# Side-chain substitutions in a minibinder against an MmcQ-like protein

The target was an MmcQ-like protein from Porphyromonas.

Target sequence: MNGISQIDELCRQLPYCEADAPFGPEVVTYRLSRRIFALLWLEHDPGMVSLKVNPDLIEPLLDRHSDLQPAFHLNKKHWIQLELPTSESEEWIARLLRHSYAQVWRKLPKVQQRLLPLGIEIYNQAQNEQDLL

Starting binder sequence: GEETFLEIYERNGNDLAAALRAFERQVERQVREYVRLRREARSLGGAASERALRRVERDFRLAMIYNLLDKADFLDDYRDQ

Structure prediction before any mutation:
Amino acid sequence: MNGISQIDELCRQLPYCEADAPFGPEVVTYRLSRRIFALLWLEHDPGMVSLKVNPDLIEPLLDRHSDLQPAFHLNKKHWIQLELPTSESEEWIARLLRHSYAQVWRKLPKVQQRLLPLGIEIYNQAQNEQDLL
Amino acid sequence: GEETFLEIYERNGNDLAAALRAFERQVERQVREYVRLRREARSLGGAASERALRRVERDFRLAMIYNLLDKADFLDDYRDQ
């Protein structure tokens, strides 16, 4: 099974996730409360998904995971890209996606966070960042 | 090419309001260029036109994604200061 459908399925399992292609068929965006936490590039070779990460983790992640690359065209302080298919386990991929979701969650205004209570559970699950390394 | 929001901010004296206006002008220039390139692509005719239109549309959509995320990332960092 290709990594594209795996990423899509995992993203859609996150609470409140809205998947959409407002910029055309080449990329699917995954949003939490209108903020993008993942971009899945469908017509790139190799396939890839761009994700938000804690800036402090960019260098350690790149050092430890050969399928991770610096973000192309996106802000490299905040974005990383995962080449697809990847040799990483589905469990690790899910942790990385929850991490990206959490980076967006933490930036939401408090009033919005209160309207999205299941997001706090994902945020709490993502707090052990060492598990990504 | 286009400037990042940070580059615009810095050349506008670290003034957010001025940077926002300049960023809007950059987006407006990108839209005008898109309209021009689309017109030129249509004038080619046949399969060449179809290929050029697909490329022009793709490049514009990607530019809009990058603009959206660039500004959002800058503003998040700005608010955290």

All structures and binding outcomes were computed predictions, and none was tested experimentally.

## 1. R61T and L69W

Against the starting parent sequence, the candidate carrying R61T and L69W lost on predicted affinity. On the binder's third helix, R61 had touched target F23 and G24, hydrogen-bonded to the F23 backbone and formed a salt bridge with target E26. Binder L69 had nestled among target I36, L39, L74 and W79. The candidate could not be placed reliably on the target. Tryptophan may have crowded that hydrophobic patch, but the two substitutions could not be judged separately.

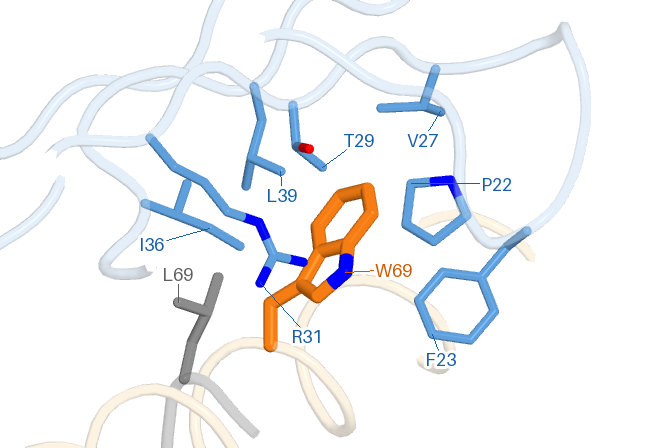
Binder L69W near target F23, I36 and L39, with the old side chain in gray, the new one in orange and target residues in blue. These views use one predicted model apiece and draw its polar contacts as dashes; the description keeps to bonds found in a majority of the models.

## 2. I65Y

Had I65Y been adopted, the parent sequence would have remained the better predicted binder. Binder I65, also on the third helix, had rested against target F23. No dependable binding geometry emerged with tyrosine, whose large ring and polar hydroxyl may have suited this nonpolar site poorly.

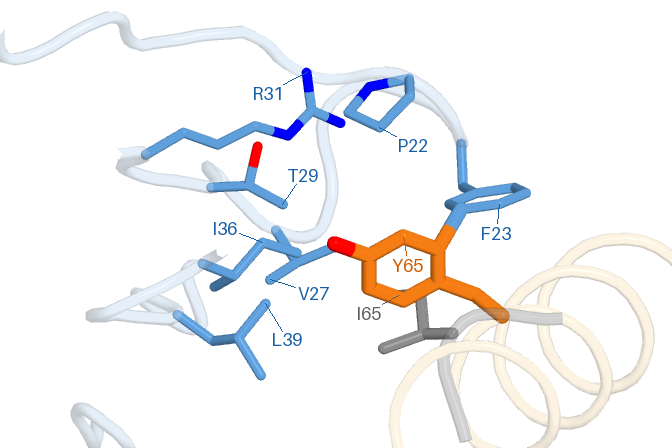
Binder I65Y near target F23, V27, I36 and L39.

## 3. R61N

In silico, the affinity of the R61N candidate improved greatly over the parent sequence. Asparagine kept the packing and backbone hydrogen bond with target F23 while giving up target G24 and E26. Elsewhere, binder I65 reached target L39 and binder D76 paired with target K52, whereas binder Y66 and D73 lost contact with target W41 and N75, respectively. The shorter side chain may have let the helix settle more favorably, outweighing the lost salt bridge. R61N was carried forward.

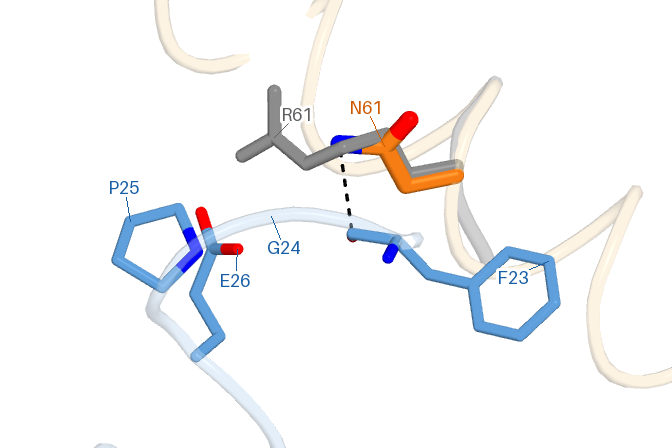
Binder R61N beside target F23, G24, P25 and E26.

## 4. R58Y and L68F

The change to R58Y and L68F made the binder's predicted hold on the target much looser. Tyrosine at binder position 58 lay against target E26, as arginine had. Binder L68 had only grazed target F23 and I36, and phenylalanine found no lasting contact. These small differences did not explain the large loss, although removing a positive charge near E26 may have contributed.

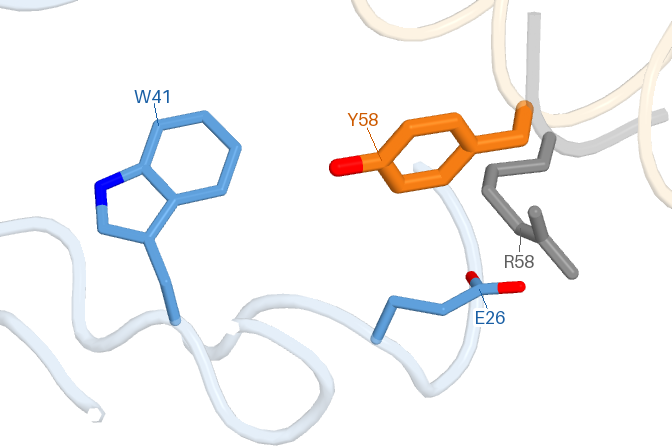
Binder R58Y with target E26 and W41.

## 5. D73S

The D73S candidate was expected to bind far more weakly than the parent sequence. Binder D73 had formed a salt bridge with target K52, a hydrogen bond with target W79 and a contact with target H78. With serine, the modelled complex was uncertain. Being shorter and uncharged, serine probably could not serve both the lysine and the tryptophan as the carboxylate had.

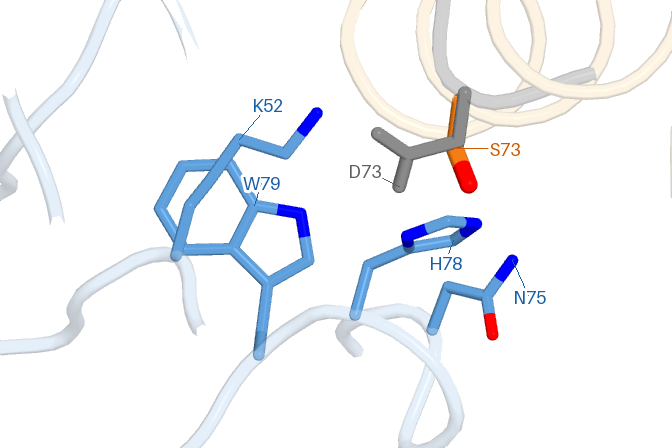
Binder D73S, overlaid on the parent's pose, with target K52, N75, H78 and W79.

## 6. L62Y and I65L

Together, L62Y and I65L were favorable for predicted binding. Tyrosine at binder position 62 kept leucine's contact with target W41 and added target E26. Leucine at position 65 retained target F23 and L39 and extended to V27 and W41. Broader coverage of this largely hydrophobic surface apparently outweighed the loss of the hydrogen bond from binder N61 to target F23, the contact of binder L69 with target L39, and the salt bridge from binder D76 to target K52. Neither substitution could be credited alone, and both joined R61N in the parent sequence.

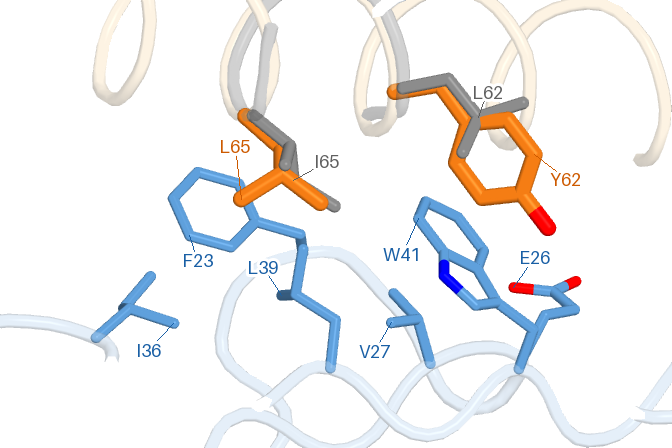
Binder L62Y and I65L with target F23, E26, V27, L39 and W41.

## 7. L69V

Against the new parent sequence, the L69V candidate lost heavily on predicted affinity. Binder L69 had contacted target I36, L74 and W79. Valine kept L74 and W79 but missed I36, and the binder shifted on the target. Leucine's extra length seemed necessary to span the patch.

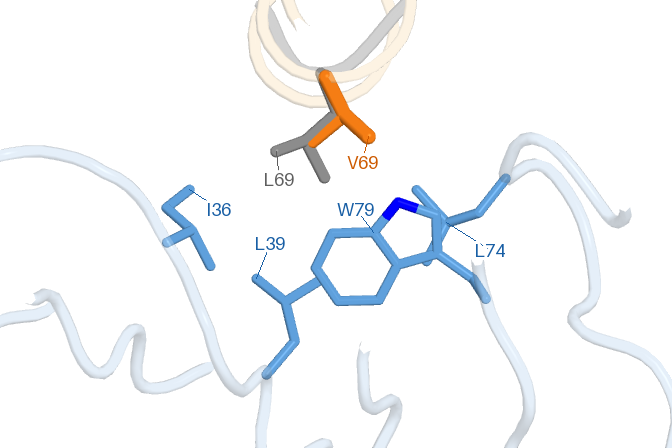
Binder L69V among target I36, L39, L74 and W79.

## 8. D77W

Had D77W gone ahead, the parent sequence would have been by far the better predicted binder. Binder D77 had formed a salt bridge with target K77 and had both touched and hydrogen-bonded to target H78. Tryptophan made no persistent contact, and binder D73 also lost touch with H78. The large ring apparently offered nothing to replace these polar interactions.

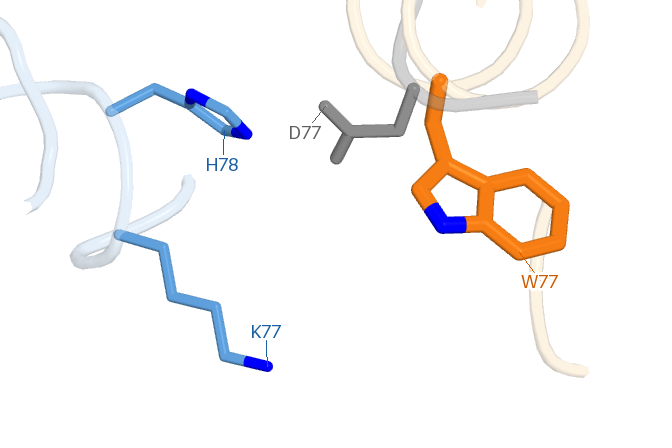
Binder D77W with target K77 and H78.

## 9. D76Q

The computed affinity of the D76Q candidate declined sharply relative to the parent sequence. Binder D76 had paired with target R35 and leaned against target K107, whereas the candidate had no well-defined placement. Glutamine can form hydrogen bonds but is longer and neutral, which suggested that this basic region preferred a compact acid.

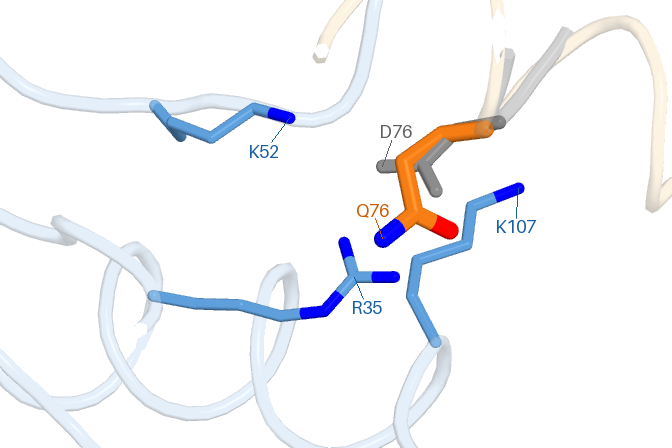
Binder D76Q, overlaid on the parent's pose, with target R35, K52 and K107.

## 10. R79L

R79L was roughly neutral for predicted binding and was not retained. Binder R79 had hydrogen-bonded to the backbone of target K107 but also lay near the like charge of target R35. Leucine made no consistent contact with the target, so relief from repulsion may have balanced the lost bond.

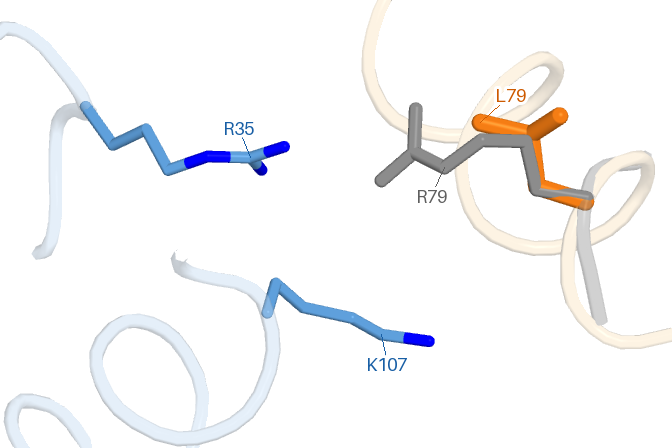
Binder R79L with target R35 and K107.

## 11. Y66N

The Y66N candidate was expected to bind more weakly than the parent sequence. Binder Y66 had packed against target W41, H73 and L74, while asparagine merely brushed the last two. Binder N61 regained its hydrogen bond to target F23, and binder D76 its salt bridge to target K52, but these apparently did not compensate for the missing ring.

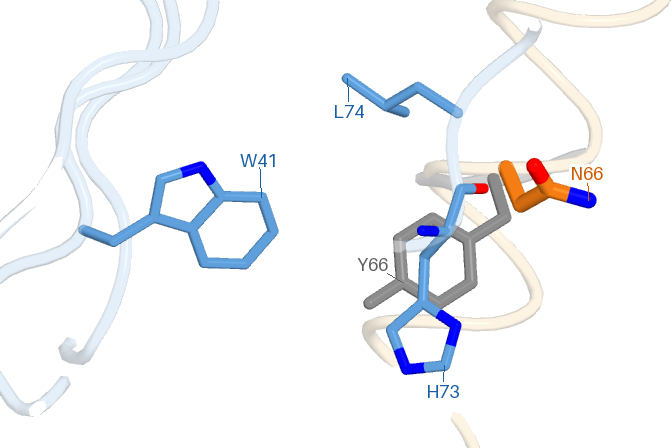
Binder Y66N with target W41, H73 and L74.

## 12. D80Q

D80Q made little difference to predicted binding, and the parent sequence was kept. Near the binder's C-terminus, the salt bridge from D80 to target K107 became a hydrogen bond from glutamine. A neutral polar partner seemed sufficient here, in contrast to the same exchange at binder position 76.

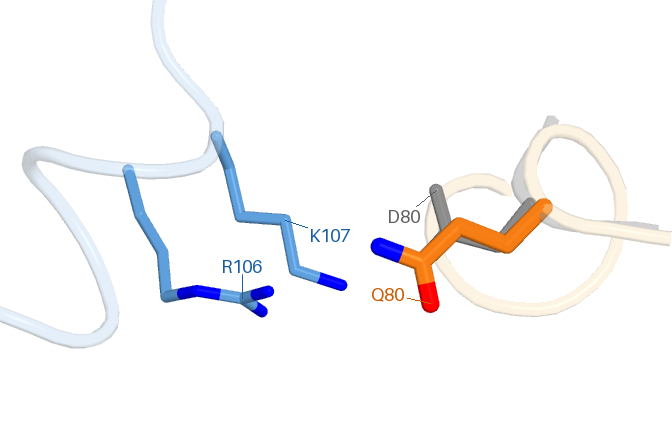
Binder D80Q with target R106 and K107.

## 13. Y62F

Against the parent sequence, the Y62F candidate lost by a wide margin on predicted affinity. Binder Y62 had lain against target E26 and W41, and removing its hydroxyl left no trustworthy arrangement of the complex. The contacts did not explain this, since no hydrogen bond to the target had been assigned to the hydroxyl, and leucine had served here in earlier parent sequences.

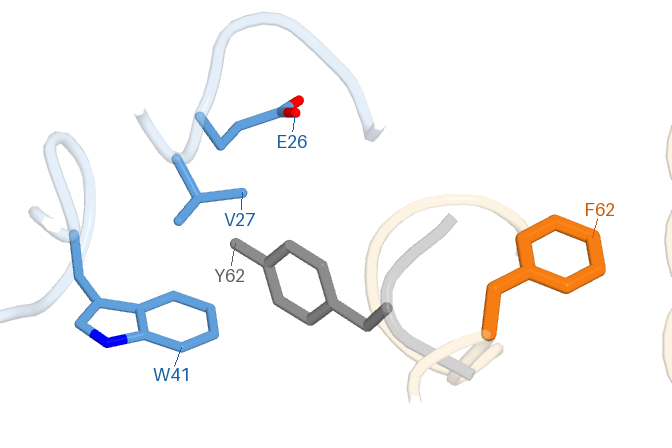
Binder Y62F, overlaid on the parent's pose, with target E26, V27 and W41.

## 14. L69F

Adopting L69F would have left the parent sequence much the better predicted binder. Phenylalanine kept leucine's contact with target I36 but exchanged target L74 and W79 for F23, V27, T29, L39 and W41. The binder moved, gaining contacts that included target H44 and F72, while binder R58 left target E26 and binder N61 and M64 left target F23. The ring probably could not fit where leucine had, so its many contacts may have reflected a displaced helix.

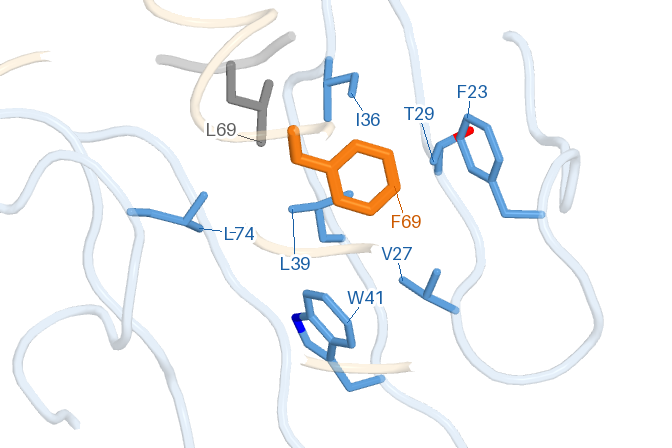
Binder L69F with target F23, V27, T29, I36, L39, W41 and L74.

## 15. L69A

In silico, the affinity of the L69A candidate fell far below that of the parent sequence. Where binder L69 had engaged target I36, L74 and W79, alanine only skimmed L74, presumably leaving the patch unfilled. Together with valine and phenylalanine, this pointed to a narrow tolerance for size and shape.

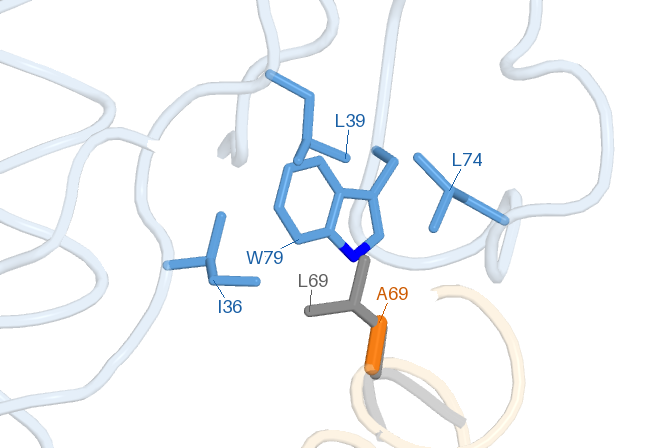
Binder L69A among target I36, L39, L74 and W79.

## 16. Y66F

The Y66F change left the binder's predicted hold neither appreciably tighter nor looser, and it was not carried forward. Phenylalanine preserved tyrosine's contacts with target W41, H73 and L74. Read alongside Y66N, this suggested that the ring did the work and the hydroxyl was dispensable.

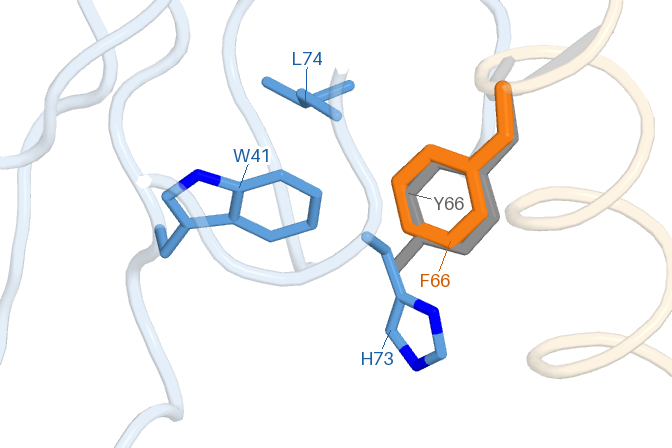
Binder Y66F with target W41, H73 and L74.

## 17. N61I and D73L

With N61I and D73L, the candidate was expected to bind much more weakly than the parent sequence. Binder position 61 traded target F23 for a glancing contact with E26. Position 73 lost its salt bridge to target K52, contact with H78 and hydrogen bond to W79, and leucine settled against target I36, L74 and W79 instead. The binder shifted, bringing its Y62 to target E43 and H44 and separating its R58, M64 and L65 from target E26, F23 and L39, respectively. Losing the acid was a plausible cause, given D73S, but N61I was not tested alone.

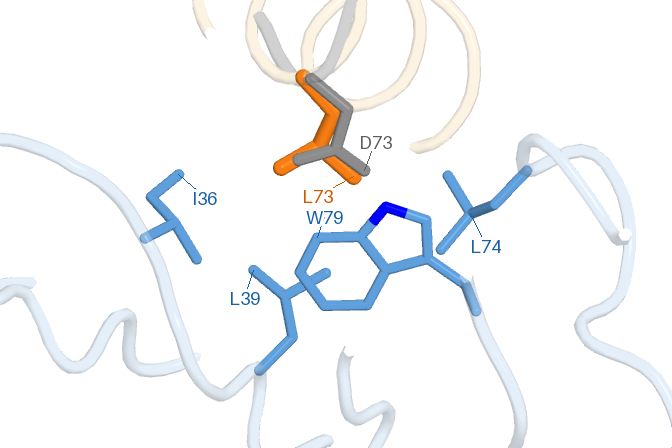
Binder D73L with target I36, L39, L74 and W79, the parent binder overlaid on the new pose.

## 18. D73Y and D76E

Combined, D73Y and D76E were strongly unfavorable for predicted binding. Binder D73 and D76 had formed salt bridges with target K52 and R35, respectively, and their replacement yielded no convincing complex. Tyrosine removed a charge and added bulk, while glutamate kept its charge on a longer side chain. The result agreed with the other losses of D73, although the share due to D76E remained unknown.

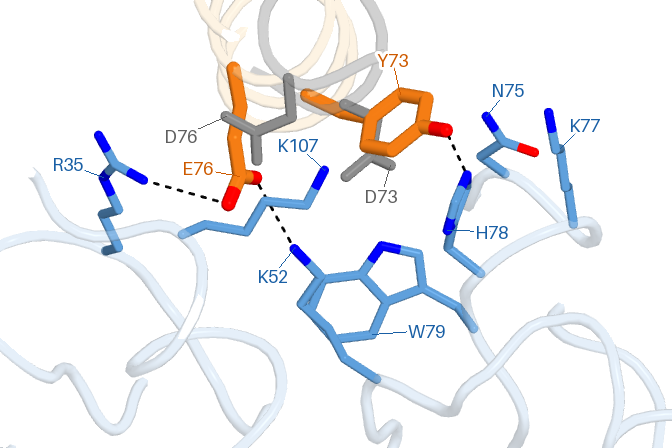
Binder D73Y and D76E with target R35, K52, H78, W79 and K107.

## What the predictions favored

The best design was candidate 6, which carried R61N, L62Y and I65L. Its interface was modelled with confidence, and it was predicted to bind far better than the starting design.

Final binder sequence: GEETFLEIYERNGNDLAAALRAFERQVERQVREYVRLRREARSLGGAASERALRRVERDFNYAMLYNLLDKADFLDDYRDQ

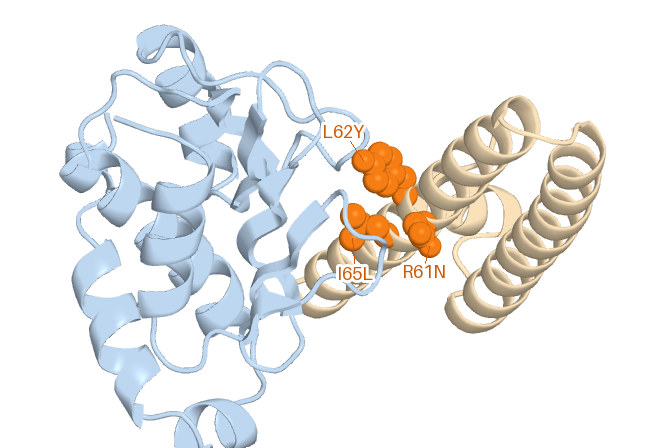
The final complex, with the target in pale blue, the binder in pale orange and side chains that differ from the start as orange spheres.

The predictions favored a third helix that offered the target a largely hydrophobic stretch followed by an acidic one. In the first, asparagine at binder position 61 suited target F23 much better than arginine did, and binder Y62 and L65 together covered the surface around target W41. Position 66 preferred an aromatic ring, either tyrosine or phenylalanine. Position 69 called for leucine against target I36, L74 and W79, with both smaller and larger residues faring poorly.

In the second stretch, the predictions favored aspartates at binder positions 73, 76 and 77, facing target K52, R35 and K77, respectively, while binder positions 79 and 80 each tolerated a neutral replacement. The changes to avoid in the binder were removing the hydroxyl of Y62, placing tyrosine at position 65, losing the ring at position 66, resizing L69 and giving up the charge of D73, D76 or D77.